The target is a putative acetyltransferase from Dermatophilaceae, possibly just one domain of it. The site is a mostly helical surface, and the binder is a 69-residue minibinder. Every structure and outcome here is a model's prediction, and none comes from an experiment.

Target sequence: MSQQIVRAHVRDIAKVKPLWKQMVSEYATISGGKWRVLEPHEAWQLRFQEYLAWINDASGLVFIAIDQTPDENGNVEDKAVGYAAIRFVSPDSTFDMGETRGELESLVVLPDYRGRGIASDLLAACRKELMRREISYWTTSTLTDNAATIHLFQKNGFKPFLLRMGQRLEDD

Starting binder: IIEHLRLLTNEELRQAAADVVDSNGIDPSLSIEEVQEEIRRMHAAGRILDRALDFLLGAFQLLAEREAQ

The predicted pose of the binder on its target:
Amino acid sequence: MSQQIVRAHVRDIAKVKPLWKQMVSEYATISGGKWRVLEPHEAWQLRFQEYLAWINDASGLVFIAIDQTPDENGNVEDKAVGYAAIRFVSPDSTFDMGETRGELESLVVLPDYRGRGIASDLLAACRKELMRREISYWTTSTLTDNAATIHLFQKNGFKPFLLRMGQRLEDD
Amino acid sequence: IIEHLRLLTNEELRQAAADVVDSNGIDPSLSIEEVQEEIRRMHAAGRILDRALDFLLGAFQLLAEREAQ
């Protein structure tokens, strides 16, 4: 067994920095310039603070996929190769999803580690924890042009139900 | 709010403090007190989330307390 899913403590959050930056860079590419995307370091500064706050006040969770595969010399160095971040959100006034629902805010796997079931394993860990907390619904979102991620979510039981539309307001 | 921090070993706390400095783009040569002042300045400028402020300041306060012992 070369990959392990662990629940992050505050000391682990910095480990996902390269994963978050990879995702922000991919969002810039997929978006094609339609929406301004923060520089990866700037995006990480904000996200780091959010993850710390979530763990500190129990308003969210982070799961990390750790690769423990020995290198060519037989050495094992734990490497964060994927993660998922879940926020617990308040009831919606329109949809009855219970007192709390999960919101999957991030799901990232490094490109070289894709196609190995790691994203599905991260989703399974999230699902298990949400069910343990008696949370009956969870939601997520992705860019409309992100066909690969849309397919992954559908394969894992997500169904589209809302469309978010945006408009940049210009003051000319 | 510092209860998660108090569970850390001294080495884990030092690493967490270093991670705060790195992730927020703070000068790593600053003293503990200077980092705390920079965090407050960044917060006043809107660059530190209200929800994160006490945790970030608390990390350096706890570090200072442990190093004084």

One helical stretch of the target supplies V10, R11, A14 and K17, and another runs from H41 to D57, with S59 in the loop beyond. The binder meets them with helices 1, 2 and 4 and nearby loops. Each mutant is made from, and compared with, the working design, meaning the best one so far.

When S to N at position 23 is applied, predicted binding stays about the same. In binder helix 2, asparagine does what serine does, hydrogen bonding to target W44 and resting against W44 and F48. Some contacts drop out elsewhere, including the salt bridge from binder D22 to target K17, at no evident cost. The working design keeps serine.

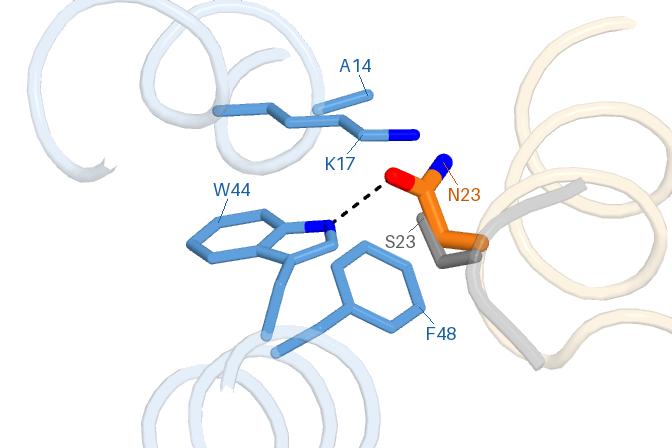
S to N at position 23 near target W44 and F48, with the old side chain in gray, the new one in orange and target residues in blue. Here and below, any dashes link polar atoms that lie close in one sampled model; the text counts only contacts that most of the models share.

With E to K at position 12, the binder's predicted grip loosens. The glutamate in helix 2 lies against target R11 and forms a salt bridge with it, while the lysine mutant cannot be placed reliably on the target. The likely cause is that an attraction has become a repulsion between positive charges. E12 stays.

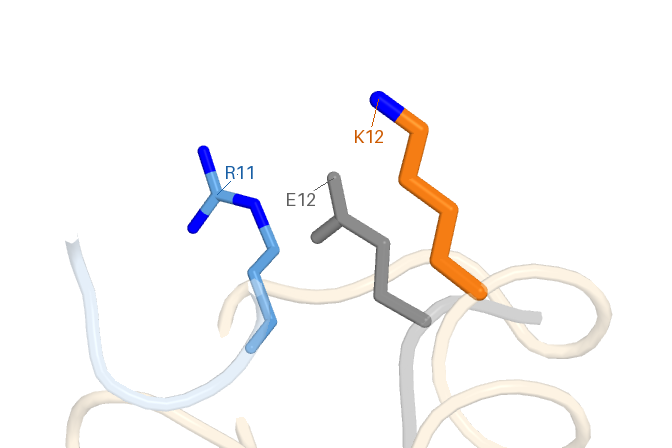
E to K at position 12, beside target R11.

According to the prediction, L to V at position 56 binds worse than the working design. This helix 4 leucine only grazes target L52, yet the valine mutant has no dependable bound arrangement. The contacts don't explain that, though valine's poorer fit to helices might unsettle the binder itself. Leucine is retained.

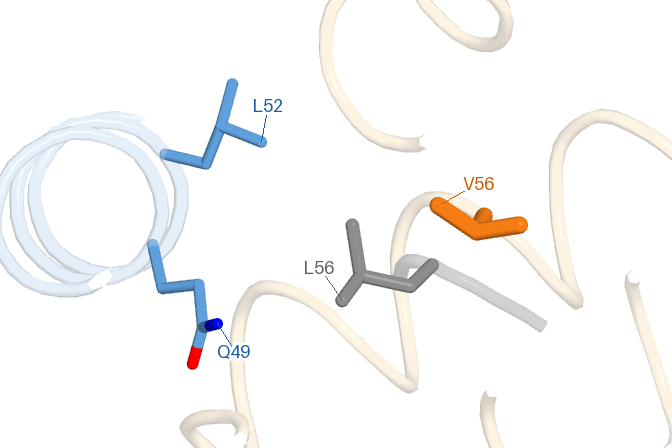
L to V at position 56, overlaid on the earlier design's pose, with target Q49 and L52.

When A to F at position 16 is applied, binding is expected to strengthen greatly. Alanine in helix 2 makes no lasting contact, whereas the phenylalanine ring reaches target V10, R11 and L52. It probably fills an empty hydrophobic space between the two helical stretches, burying surface that a methyl group cannot reach. This becomes the working design.

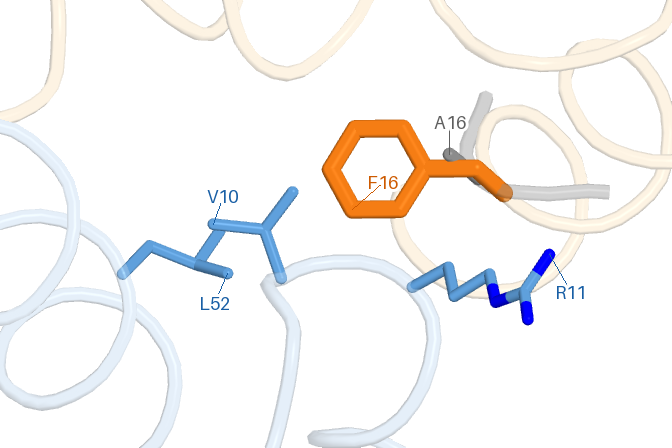
A to F at position 16, with target V10, R11 and L52.

The modelled grip of the mutant with L to H at position 49 loosens sharply. In this binder loop, both residues hydrogen bond through their backbone to target Q49, but only leucine also lies against Q49 and E50. Polar side chains like these have nonpolar stems, which leucine presumably covers better than histidine does. The change is dropped.

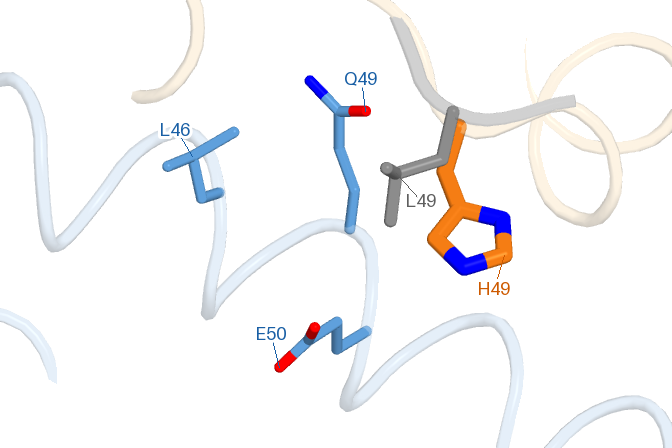
L to H at position 49, with target L46, Q49 and E50.

The prediction has S to I at position 23 binding worse than the working design. Isoleucine touches target W44, Q45 and F48 and adds a backbone hydrogen bond to Q45, but it cannot make serine's hydrogen bond to W44. Binder D22 and N24 also lose their polar links to target K17 and Q49. Since asparagine keeps the W44 bond and is tolerated, that bond seems to matter more than extra bulk. Serine stays.

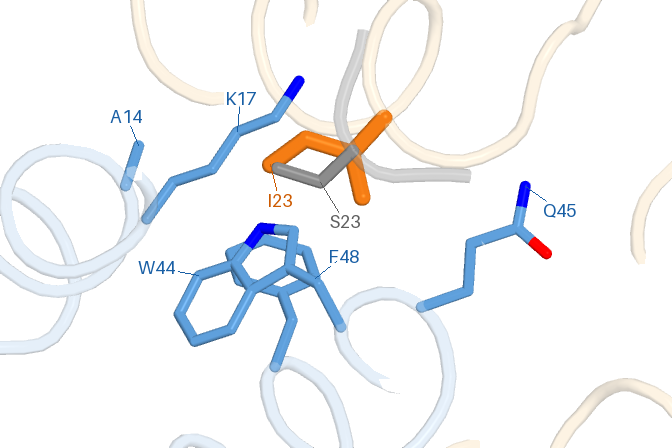
S to I at position 23, with target K17, W44, Q45 and F48.

Changing R to F at position 51 is predicted to weaken binding. From helix 4, arginine leans on target A53, forms a salt bridge with D57 and hydrogen bonds to S59. Phenylalanine touches target E50 and A53 but can replace neither polar link, which probably accounts for the loss. Binder L49 also comes off target E50. The working design keeps arginine.

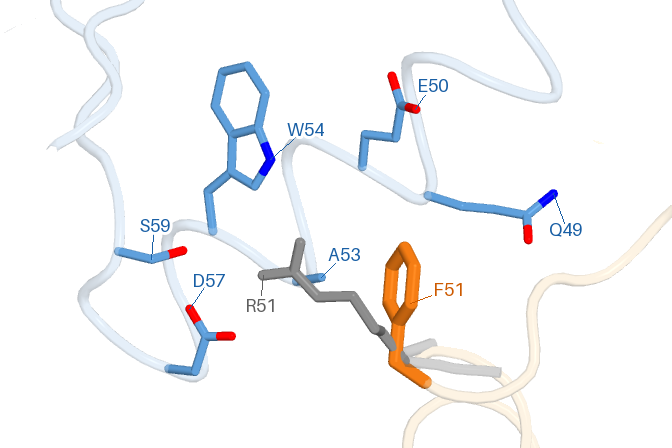
R to F at position 51, with target E50, A53, D57 and S59.

With I to H at position 48, the computed grip becomes far looser. The loop isoleucine only brushes target Q49, and histidine finds no stable partner. However, binder N24, R47 and L49 all lose their hydrogen bonds to Q49, and new contacts with target L52 and N56 fail to compensate. Isoleucine may hold the loop in the shape those bonds need, and it is kept.

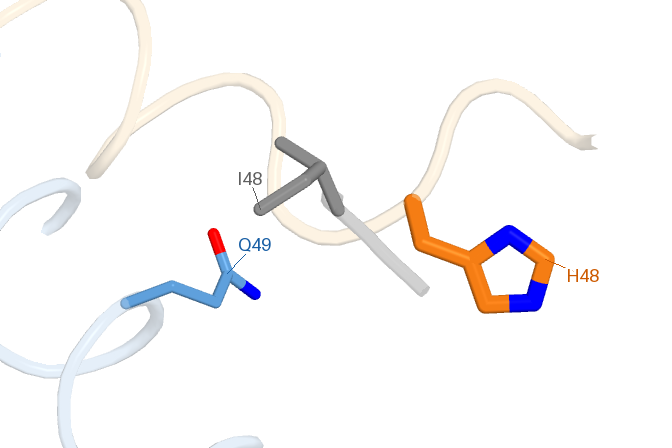
I to H at position 48, beside target Q49.

By the prediction, D to M at position 19 binds far worse than the working design. Both side chains sit against target A14 from helix 2 and nothing else shifts, so the contacts offer no explanation. One possibility is that aspartate's negative charge suits a surface carrying target R11 and K17. D19 remains.

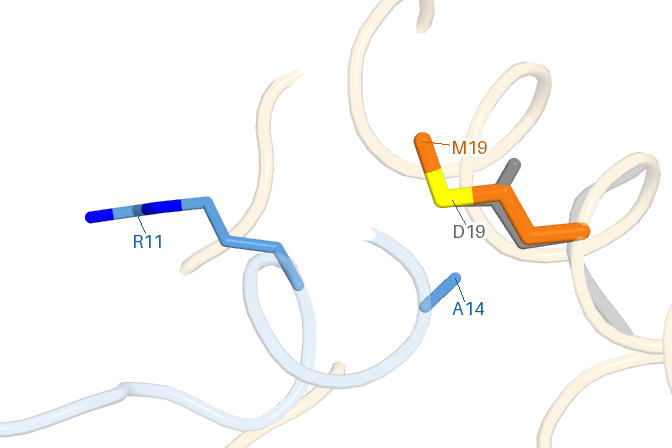
D to M at position 19, with target R11 and A14.

When N to L at position 24 is applied, modelled binding strengthens. Asparagine in helix 2 hydrogen bonds to target Q49. Leucine instead nestles against Q49 and makes a backbone hydrogen bond to target Q45, while binder I48 also settles onto Q49. A snug nonpolar enclosure may be worth more here than a hydrogen bond that competes with water. L24 joins F16 in the working design.

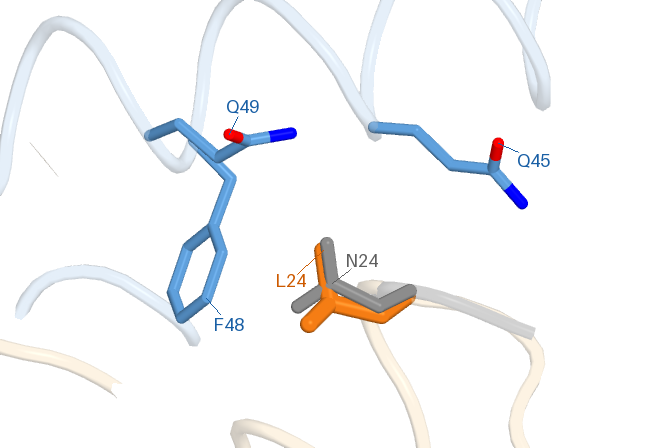
N to L at position 24, with target Q45, F48 and Q49.

The predicted grip of the mutant with A to D at position 52 slackens. Alanine in helix 4 sits against target Q49. Aspartate keeps that contact, touches target A53 and hydrogen bonds to its backbone, but binder L8, I48 and F55 lose contact with target H9, Q49 and L52, respectively. Despite some gains elsewhere, a larger, charged group seems to fit poorly here. Alanine stays.

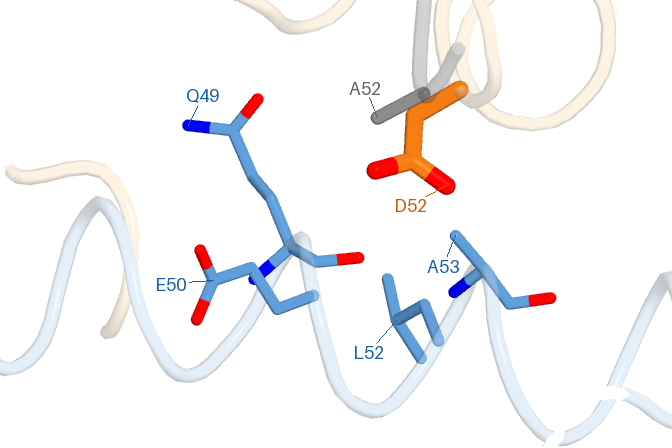
A to D at position 52, with target Q49, L52 and A53.

According to the prediction, S to N at position 23, now alongside F16 and L24, binds much like the working design. Asparagine keeps the hydrogen bond to target W44 and the contact with F48, though it no longer rests against W44. The salt bridge from binder D22 to target K17 again disappears without a clear penalty. Serine is carried forward.

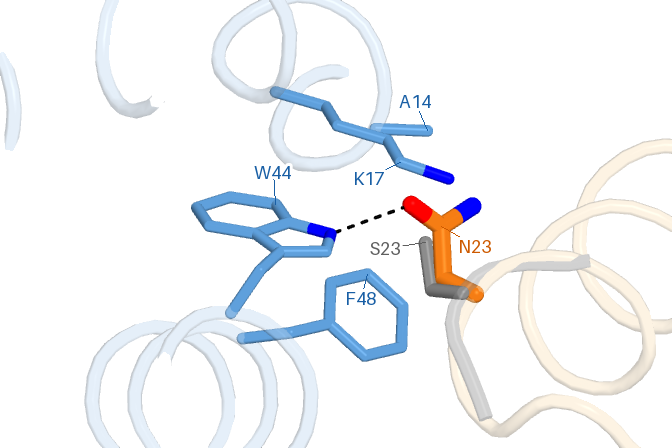
S to N at position 23, with target A14, K17, W44 and F48.

With R to H at position 47, binding is expected to persist essentially unchanged. This loop residue hydrogen bonds to target Q49 through its backbone, which histidine does too, so the side chain probably matters little. The working design keeps arginine.

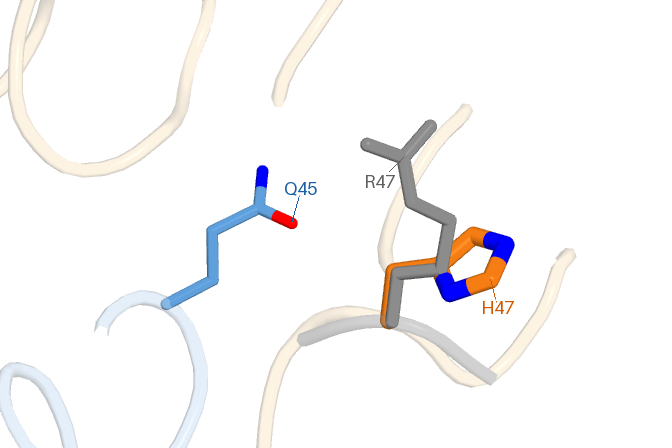
R to H at position 47, beside target Q45.

For L to A at position 49, the modelled grip loosens. The backbone hydrogen bond to target Q49 survives, but the close fit against Q49 and E50 is gone. Histidine loses the same contacts, so two quite different replacements suggest that leucine's side chain contributes in its own right. L49 stays.

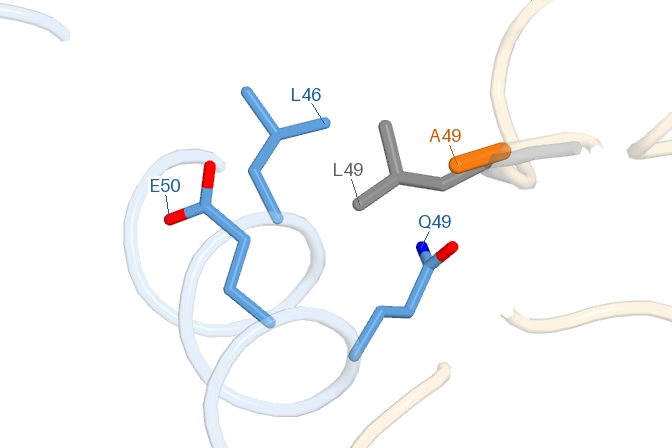
L to A at position 49, with target L46, Q49 and E50.

The mutant with V to Y at position 20 is predicted to bind far worse than the working design. Valine in helix 2 rests on target F48. Tyrosine also reaches target L52 and hydrogen bonds to the backbone of V10, but binder H4 and L8 lose their contacts with target H9, and binder E12 loses its salt bridge to R11. The large ring probably shifts the binder at the expense of that end of the site. Valine is retained.

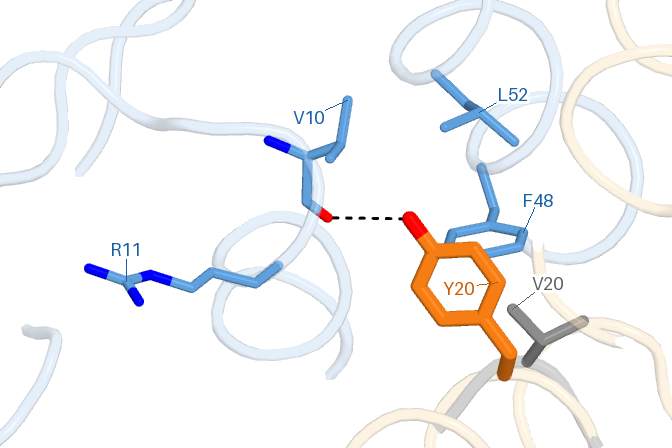
V to Y at position 20, with target V10, R11, F48 and L52.

When I to S at position 2 is applied, computed binding strengthens. In the loop at the binder's N terminus, isoleucine hardly meets target N56, whereas serine hydrogen bonds to it. Binder H4 regains contact with target V10, while binder F16 loses contact with R11. A small polar group plausibly suits the amide of N56 better than a greasy one. This becomes the working design.

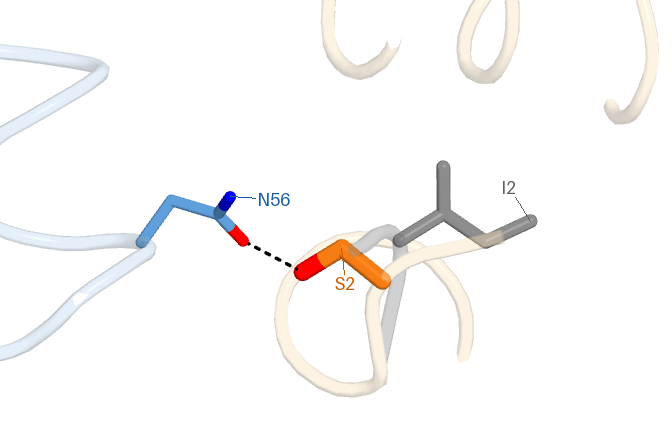
I to S at position 2, beside target N56.

The best design overall combines A to F at position 16, N to L at position 24 and I to S at position 2. Its interface is confidently modelled, and it is predicted to bind far better than the start.

Final binder: ISEHLRLLTNEELRQFAADVVDSLGIDPSLSIEEVQEEIRRMHAAGRILDRALDFLLGAFQLLAEREAQ

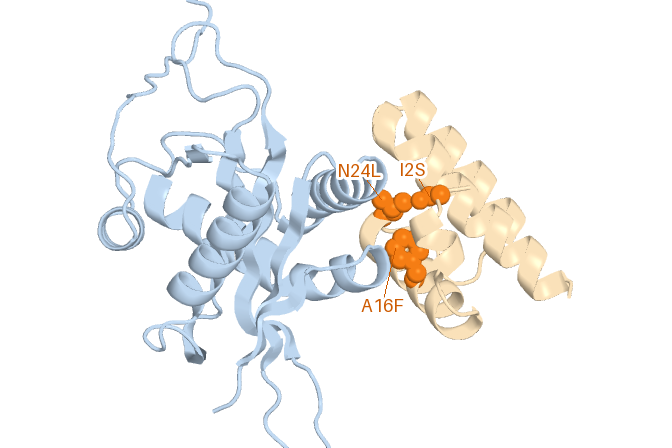
The whole final complex, with the target in pale blue, the binder in pale orange and side chains that differ from the start as orange spheres.

For this target, the predictions favor a hydrophobic center with carefully sized side chains. Phenylalanine at binder position 16 brings the largest gain, joining binder F55 over target V10 and L52, while position 20 does better with compact valine against target F48. Around target Q49, they favor binder L24, I48, L49 and a small A52, with the loop backbone supplying hydrogen bonds. Leucine is also preferred to valine at binder position 56, despite little direct contact.

Around that center, they favor matched polar partners: binder E12 for target R11, binder R51 for target D57 and S59, serine at position 2 for target N56, serine or asparagine at 23 for target W44, and aspartate at 19. The binder changes to avoid are reversing the charge at 12, putting hydrophobic residues at 19, 23 or 51, placing histidine at 48 or 49, trimming 49 to alanine, and crowding 20 or 52, where added contacts come at the cost of existing ones.